Nanobody recognition of a DUF1775 domain-containing protein

The starting design is a 113-residue nanobody set against a DUF1775 domain-containing protein from Tianweitania sediminis, possibly just one domain of it. Every structure and binding effect described here is computed rather than measured.

Target sequence: MLKLAAAAAMTAALMGQALAHVSIEPAEAPAESTYKGVLKVGHGCEGAATTSIRVQIPEGVIAVKPMPKAGWELSTKVESYSEPVRYYDQSLTEGVREIAWTGGKLPDDWYDEFVFRARLPKAEPGTVIRFPVVQDCEATTVRWIEVPAEGQDSHDLKEPAPEVTITPAAPHHH

Starting nanobody: EVQLVESGGGVVQPGGSLRLSCVASRITFSRYTFAWYRQTPGNQRDWLATILKSGTAFYADSVKGRFTVSRDNAKNTVYLQMNSLRPEDTALYYCRDLRSDYWGQGTLVTVSS

In silico complex, binder last:
């Protein structure tokens, strides 16, 4: 009786922890590819509804276009890139570095997604790209910004930044 | 203070094989991604292979099919099995965890007839 209850509690806790994190999918994607980033929000903050999702676009991620979301106000911050970057037939000198969906209400018991498109940078396969997220709720804020320190894994962190692992670039086709 | 020690280099004839080892200390090995690189004099280090925490591996086109990366978490060791070696594979070989800027001494591989 007691041993079964303890095992059940541990299993529930692990599942709850995984569902509580704001995360991004796909979790792996090729270098220099067009990436559809889907931020997944499975819980509010201590039971309160989510009213804002704000994501920082890391260095090297370019050509960012957020998806509008009904019932939410969409805003962006555009900043100059450190150097012009070729994108198809264009040379981009600036782009979106922050996206915010605000003014909505996502109850704690509901799931929703916040979506953008971008091009991922050239990077060594295995490189981890992180998209820090600030989740505002009616009463509190959760900052999904933590990065593992020496000896840690992202799964050990309470509030890890969503991450994408870079895979080898796809071969060029004609 | 991560420490990575490469070994297993040596002189081999074209078409031969070598297995390199990289022993890691002072880290929780199973939680790290490791990669192999090589460097010839006067050039930047070239990426060869990556092995994720999961054991999933990626390879540069130049070595795919000839080189195999693997890991043994019980021994805190990453391996690079190199087959069908060519003179252009002559280089100093390094392993690296992708979270640090540490580069060890490397292990020299010479492929000559």
């Amino acid at each position: 009786m007691l041993k079964l209850a303890a095992a059940a509690a541990m299993t529930a806790a692990l599942m709850g922890q995984a569902l509580a994190h704001v995360s991004i999918e796909p979790a792996e994607a090729p270098a220099e590819s067009t990436y559809k980033g889907v931020l997944k929000v499975g819980h509010g903050c201590e039971g309160a509804a989510t009213t804002s999702i704000r994501v920082q676009i890391p260095e090297g991620v370019i050509a960012v276009k957020p998806m509008p979301k009904a019932g939410w106000e969409l805003s962006t911050k555009v900043e100059s890139y450190s150097e012009p970057v070729r994108y198809y037939d264009q040379s981009l000198t600036e782009g979106v570095r922050e996206i915010a969906w605000t003014g909505g209400k996502l109850p704690d018991d509901w799931y929703d997604e916040f979506v953008f498109r971008a091009r991922l940078p050239k990077a060594e396969p295995g490189t981890v790209i992180r998209f820090p997220v600030v989740q505002d709720c009616e009463a509190t804020t959760v900052r999904w910004i933590e990065v593992p320190a020496e000896g840690q894994d992202s799964h050990d962190l309470k509030e890890p930044a969503p991450e994408v692992t870079i895979t080898p670039a796809a071969p060029h086709h004609h | 203070e991560v420490q990575l020690v490469e070994s297993g280099g040596g002189v081999v004839q074209p078409g031969g094989s070598l297995r390199l080892s990289c022993v890691a200390s002072r880290i929780t090995f199973s939680r790290y991604t490791f990669a192999w690189y090589r460097q010839t004099p006067g050039n930047q280090r070239d990426w060869l292979a990556t092995i994720l925490k999961s054991g999933t591996a990626f390879y540069a086109d130049s070595v795919k099919g000839r080189f195999t990366v693997s890991r043994d978490n019980a021994k805190n060791t990453v391996y690079l099995q190199m087959n069908s070696l060519r003179p252009e594979d002559t280089a100093l070989y390094y392993c690296r965890d992708l979270r640090s800027d540490y580069w060890g001494q490397g292990t020299l591989v010479t492929v000559s007839s």

Residues are numbered sequentially along each chain, without an antibody numbering scheme.

The nanobody sits across two patches. At the first, framework Trp47 and CDR2 Thr50 and Phe58 gather around the target's Pro125, while framework Tyr37 and CDR3 Arg96 engage its Glu124, and CDR3 Leu98 rests on its Gly126. The second is the acidic target stretch from Pro148 to Asp156, met by CDR1 Arg31 and Tyr32, CDR2 Lys53 and CDR3 Arg99. Each mutant is made from, and compared with, the best design so far, called the baseline.

1. F58L is, in a word, worse, and by a large predicted margin. In the baseline, CDR2 Phe58 lies against the target's Pro125, Thr167 and Pro168; the mutant has no dependable pose. Aromatic faces pair well with proline rings, and the smaller, branched leucine may be a poor substitute. Phenylalanine stays.

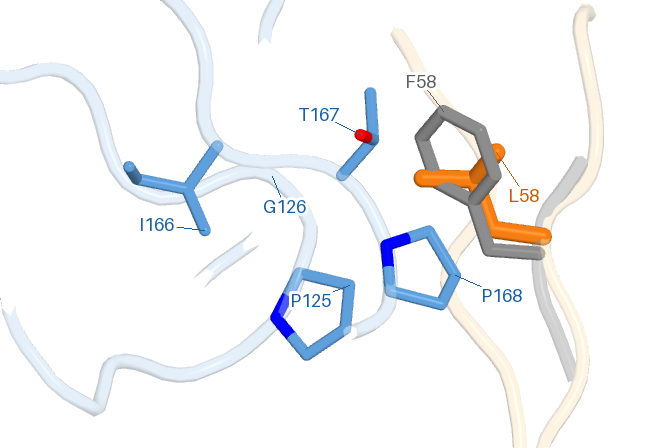
F58L near target Pro125, Thr167 and Pro168, with the old side chain gray, the new one orange and target residues blue, as in all close-ups. In every panel, a dashed line is a polar contact in that particular model; the text counts only contacts that most of the models share.

2. With T50W, the nanobody is predicted to bind far less readily. CDR2 Thr50 both touches the target's Pro125 and hydrogen-bonds to its backbone. With tryptophan there, the complex cannot be modelled reliably, perhaps because the bulky indole cannot reproduce that close polar fit. The swap is dropped.

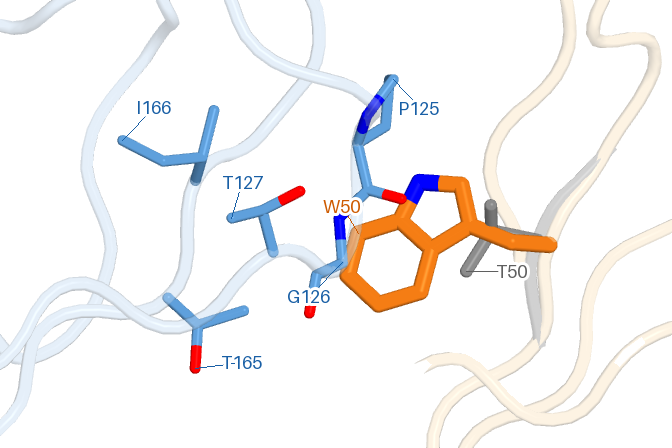
T50W laid onto the earlier design's pose, near target Pro125, Gly126 and Thr127.

3. I27Y + T50S shifts predicted binding sharply for the worse. CDR1 Ile27 only grazes the target's Glu150 in the baseline, and the mutant's placement is uncertain. Serine keeps the hydroxyl of Thr50 but lacks its methyl group, which may matter against target Pro125, although the tyrosine could equally be responsible. Neither is kept.

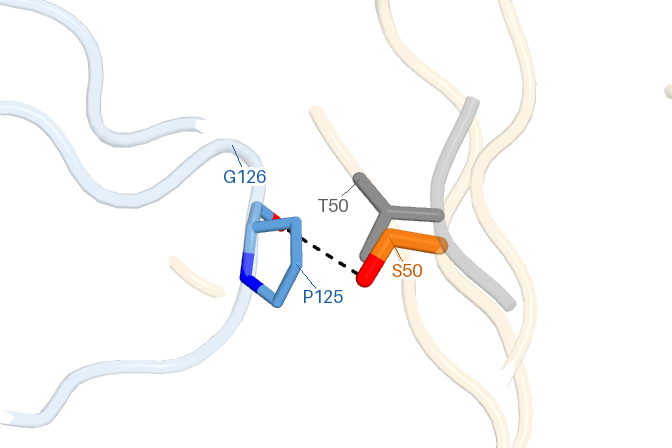
T50S beside target Pro125 and Gly126.

4. R26H would seem to leave predicted affinity about where it was. Arginine and histidine alike merely brush the target's Glu150 from this CDR1 position, which suggests a peripheral role. The binder's Tyr32 loses its hydrogen bond to Glu150 at no evident cost. The baseline stands.

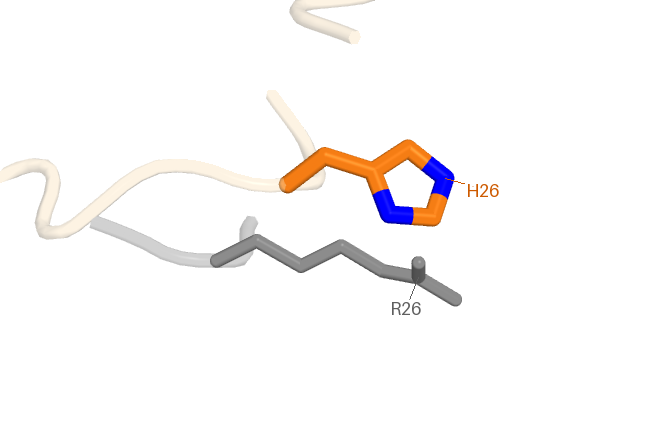
R26H, with no target residue close enough to be drawn.

5. T50W + K53T likely makes a far poorer binder than the baseline. The pair removes the Thr50 hydrogen bond to target Pro125 and the salt bridge from CDR2 Lys53 to target Asp153, and no trustworthy pose emerges. T50W does as badly alone, so little can be learned about Lys53. Both swaps are discarded.

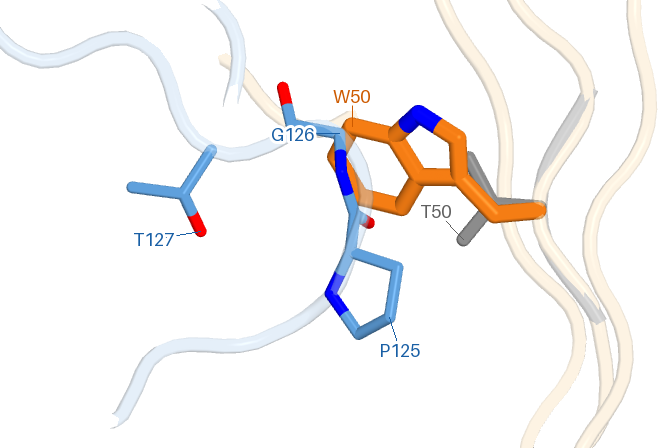
T50W overlaid on the earlier design's pose, beside target Pro125, Gly126 and Thr127.

6. For T50R, the prediction in brief is much worse. Arginine can donate hydrogen bonds, and the target's Glu124 is nearby, yet the model finds no settled arrangement. A long, charged chain probably cannot stand in for a short hydroxyl held against the backbone of target Pro125. Thr50 remains.

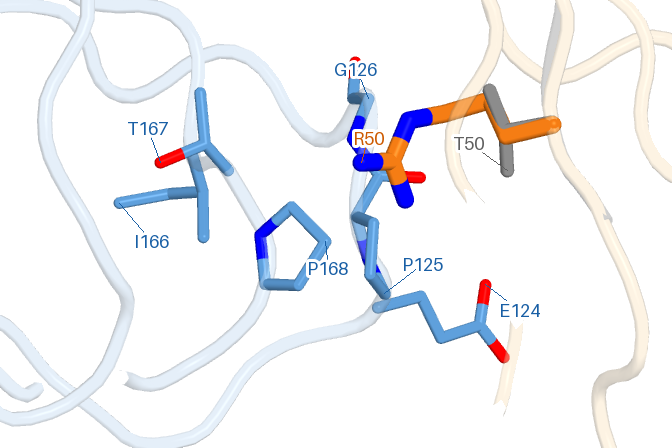
T50R laid onto the earlier design's pose, near target Glu124, Pro125 and Gly126.

7. Given Y32K + T56R, the nanobody is predicted to bind more readily. In CDR1, Tyr32 hydrogen-bonds to the target's Glu150 and the backbone of Gly151; Lys32 instead lies along Glu150 and forms a salt bridge with it. In CDR2, Thr56 has no lasting contact, whereas Arg56 reaches target Glu28 for another salt bridge. Elsewhere, binder Thr28 settles on Gly151 and Arg99 loses its bond to the Ala149 backbone. Both swaps plausibly complement the acidic surface, though their shares cannot be separated. This mutant becomes the baseline.

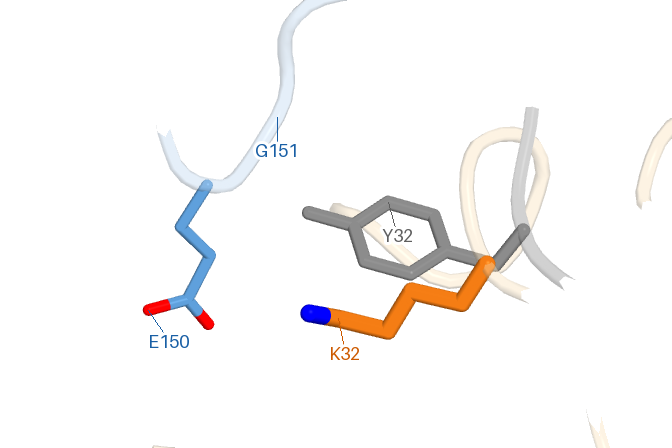
Y32K beside target Glu150 and Gly151.

8. S54D + F58Y moves predicted binding in an unfavorable direction. CDR2 position 54 makes no persistent contact as either serine or aspartate. Tyr58 keeps the ring's contacts with target Thr167 and Pro168, touches Pro125 and hydrogen-bonds to Glu28. These gains do not explain the decline; added negative charge near an acidic target, or a poorly accommodated hydroxyl, might. Neither swap is retained.

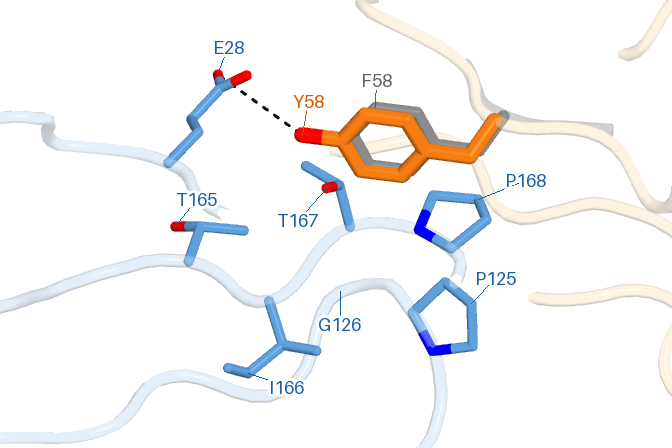
F58Y near target Glu28, Pro125, Thr167 and Pro168.

9. T50L + L98R appears to lower predicted affinity. Leu50 touches the target's Pro125 and Gly126 but cannot make threonine's hydrogen bond. In CDR3, Arg98 rests on Gly126 as leucine does and bonds to the Pro125 backbone itself. The pose shifts: binder Arg31 gains target His155, but the Lys32 and Lys53 salt bridges disappear, and binder Arg99 approaches the like-charged target Arg130. Either swap could be the cause, and both are set aside.

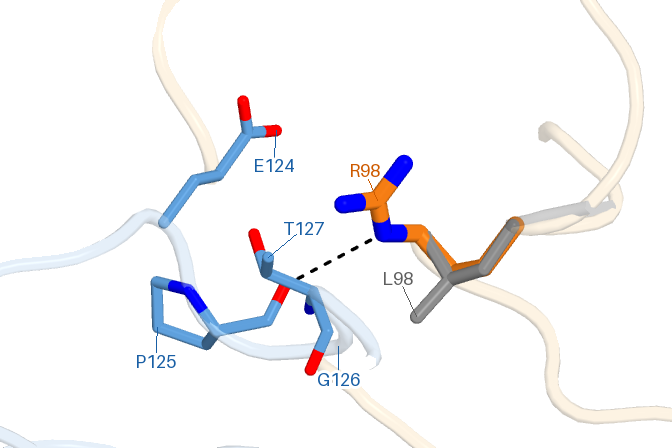
L98R near target Glu124, Pro125 and Gly126, with the old binder laid onto the new pose.

10. K32T is expected to give a poorer binder than the baseline. Lys32 lies against the target's Glu150 and pairs with its charge, while Thr32 keeps no regular contact. A new hydrogen bond from binder Arg99 to the target's Gln152 backbone does not compensate. Position 32 seems to need enough reach to meet the acidic loop, and lysine stays.

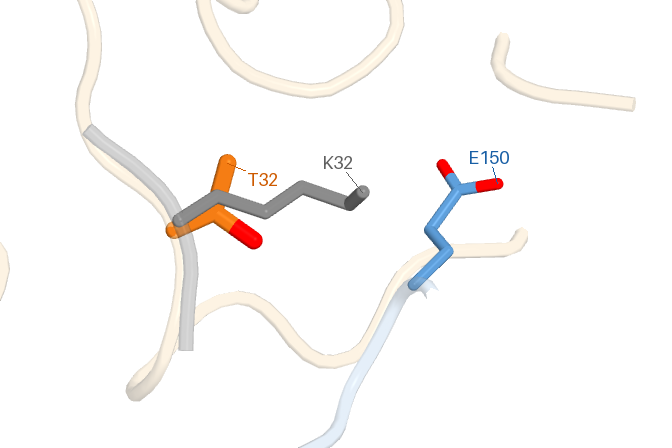
K32T beside target Glu150.

11. R31M can be summed up as neutral in the predictions. Arg31 runs along target Gly151, Gln152 and Asp153, bonds to the Gly151 backbone and forms salt bridges with Asp153 and Asp156. Met31 hardly reaches Gly151. So much contact lost for so little effect is surprising, but exposed salt bridges often barely repay the cost of displacing water. The baseline is unchanged.

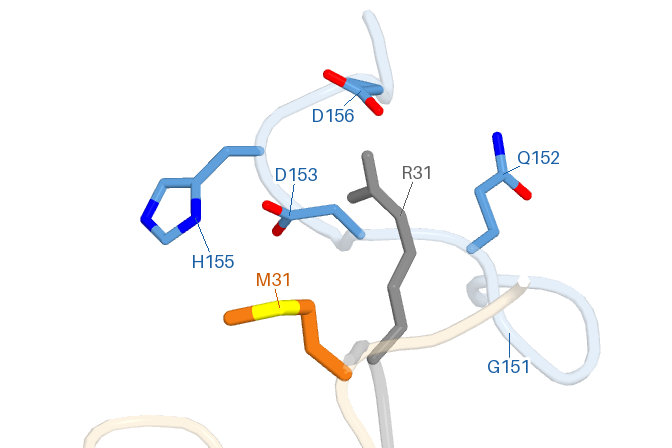
R31M near target Gly151, Gln152, Asp153 and Asp156.

12. Carrying L98M, the nanobody binds more readily in the model. Methionine, like leucine, rests on the target's Gly126, but the pose shifts. Binder Val2 now meets target Gly151, Arg31 meets His155 and Trp47 meets Glu124. Binder Thr28 leaves Gly151, and the salt bridges from Lys32 to Glu150 and Lys53 to Asp153 are lost, so these are apparently dispensable. A flexible, unbranched chain may seat better against glycine, which offers only backbone. L98M joins the baseline.

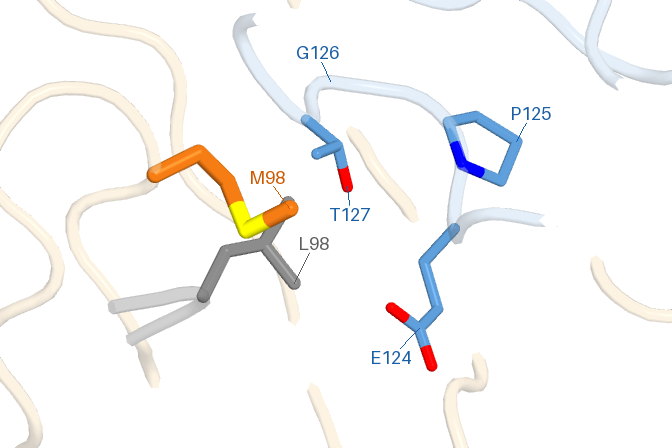
L98M near target Glu124, Pro125, Gly126 and Thr127.

13. L52N, placed in the baseline, shifts predicted binding unfavorably. CDR2 Leu52 lightly touches the target's Glu28 and Thr165, and the polar Asn52 holds no contact. Binder Phe58 also slips off target Thr167, while Val2 gains Glu150. Even slight nonpolar contact here may help steady CDR2. The swap is not kept.

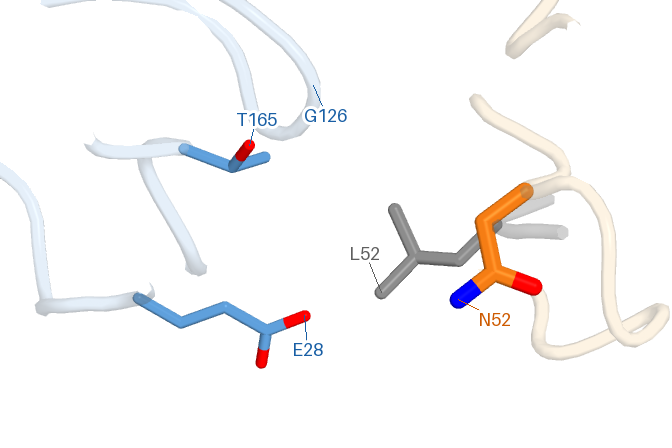
L52N near target Glu28, Gly126 and Thr165.

14. L52M + R99M would seem to leave predicted affinity much higher. Met52 turns leucine's glancing touch into real packing on target Thr165. In the baseline, Arg99 hydrogen-bonds to target Ser154 and forms a salt bridge with Glu163; Met99 gives these up to lie against Asp153 and Ser154, keeping the hydrogen bond from its own backbone to target Arg130. Binder Thr28 gains Asp153, and Ser100 gains Gly151. Closer packing and the removal of a positive charge near Arg130 may both help, but neither swap is tested alone. Both are carried forward.

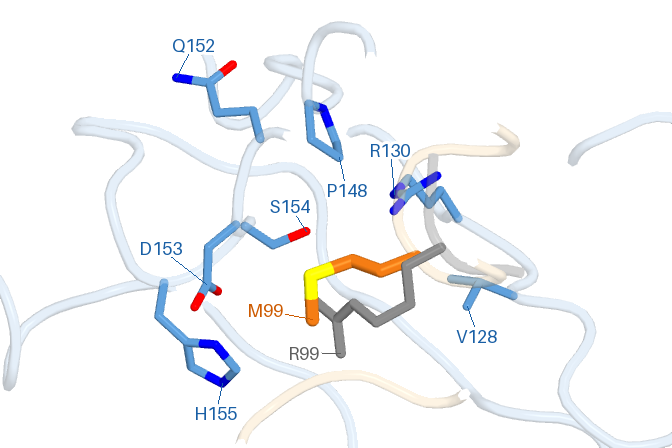
R99M near target Arg130, Asp153 and Ser154.

15. M98F + S100T yields what is likely a far poorer binder. In the baseline, Met98 lies on target Gly126, and CDR3 Ser100 nestles against Pro148, Glu150 and Gly151, bonding to the Gly151 backbone. No credible pose is found for the mutant. A rigid ring at 98 or an extra methyl at 100 could crowd these close contacts. Both swaps are dropped.

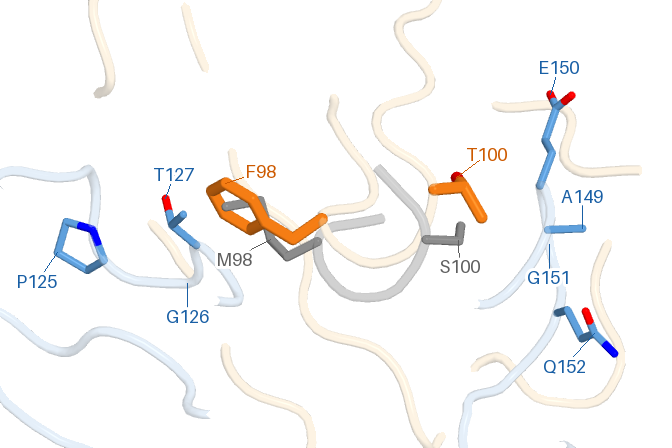
M98F + S100T near target Pro125, Gly126, Glu150 and Gly151.

16. S100F, put briefly, is predicted to be much worse. Phe100 touches target Pro148, Ala149 and Glu150 but loses serine's hydrogen bond to Gly151. Binder Lys32 also loses its bond to Gly151, and both it and Met99 leave Asp153, despite new contacts for Val2 and Arg31. The ring probably pushes the acidic loop away from its partners. Serine stays.

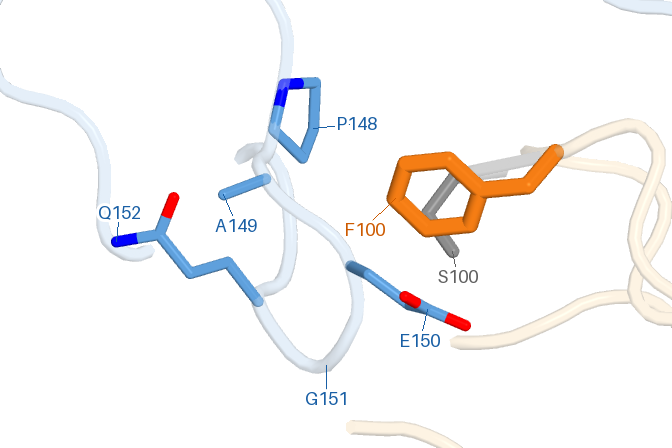
S100F near target Pro148, Ala149, Glu150 and Gly151.

17. With R31Y + F58Y, the nanobody is expected to bind less readily. Arg31 pairs with target Asp153 and Asp156 and touches His155, whereas Tyr31 finds no stable partner. Tyr58 covers Pro125 and Pro168 just as phenylalanine does. Binder Lys32 loses its bonds to the target's Gly151 and Gln152 backbone and its contact with Asp153. Since R31M is tolerated in an earlier baseline, losing arginine may not be the whole cause. Neither swap is adopted.

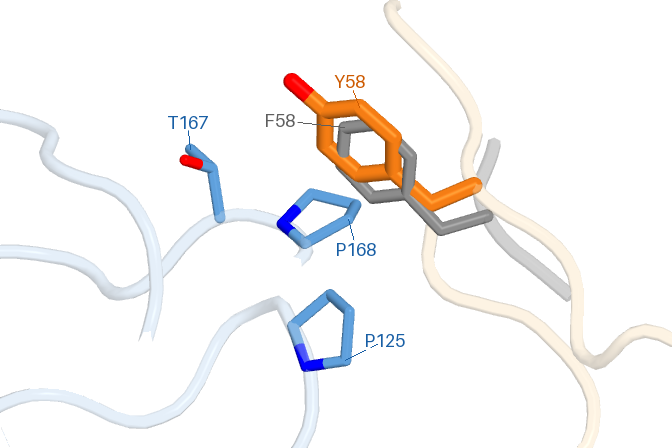
F58Y near target Pro125, Thr167 and Pro168.

18. F58L, placed in the present baseline, shifts predicted binding strongly for the worse. Leu58 still touches target Pro125 and Pro168, but binder Tyr37 loses its hydrogen bond to Glu124, and Met99 leaves Asp153 and Ser154. These distant losses suggest that the ring helps position the whole nanobody. Phe58 is retained.

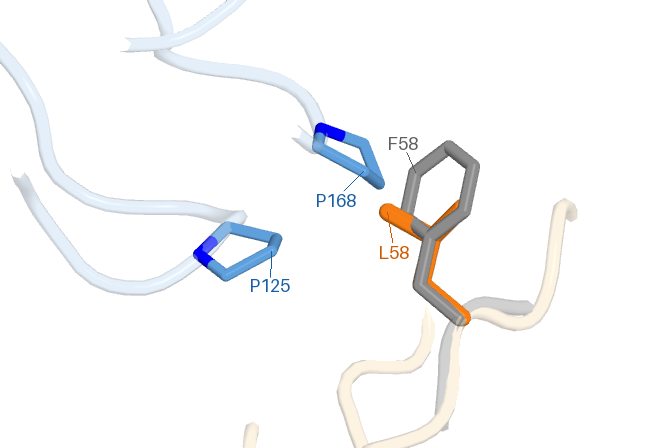
F58L beside target Pro125 and Pro168.

The best design overall is mutant 14, which carries Y32K + L52M + T56R + L98M + R99M. It is predicted to bind far better than the starting design, and its interface is modelled with confidence.

Final nanobody: EVQLVESGGGVVQPGGSLRLSCVASRITFSRKTFAWYRQTPGNQRDWLATIMKSGRAFYADSVKGRFTVSRDNAKNTVYLQMNSLRPEDTALYYCRDMMSDYWGQGTLVTVSS

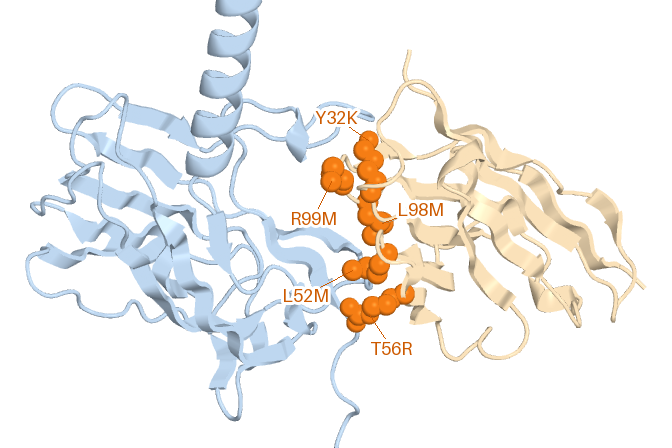
The whole final complex, with the target pale blue, the binder pale orange and side chains that differ from the start as orange spheres.

The predictions favor a close fit around the target's proline-bearing loop. Binder position 58 wants phenylalanine over target Pro125 and Pro168, and position 50 wants threonine, small and able to bond to the Pro125 backbone. Framework Tyr37 and Trp47, never varied, complete this patch at Glu124 and Pro125. Flexible, nonpolar methionine is favored at 98 against Gly126 and, as a pair, at 52 and 99 against Thr165 and Asp153 to Ser154.

At the acidic loop, the predictions favor a small serine at binder position 100 and a long lysine at 32, both bonding to the target's backbone. Arg56, opposite target Glu28, belongs to the favored set, though its own contribution is untested. Positions 26 and 31 each tolerate the single swap tried, and salt bridges alone are a poor guide to predicted affinity. The changes to avoid are leucine at 58, bulky replacements at 50 and 100, and short polar residues at 32 and 52. Tyrosine at 58, serine or leucine at 50, and arginine or phenylalanine at 98 remain suspect, since they appear only in paired swaps that fare worse.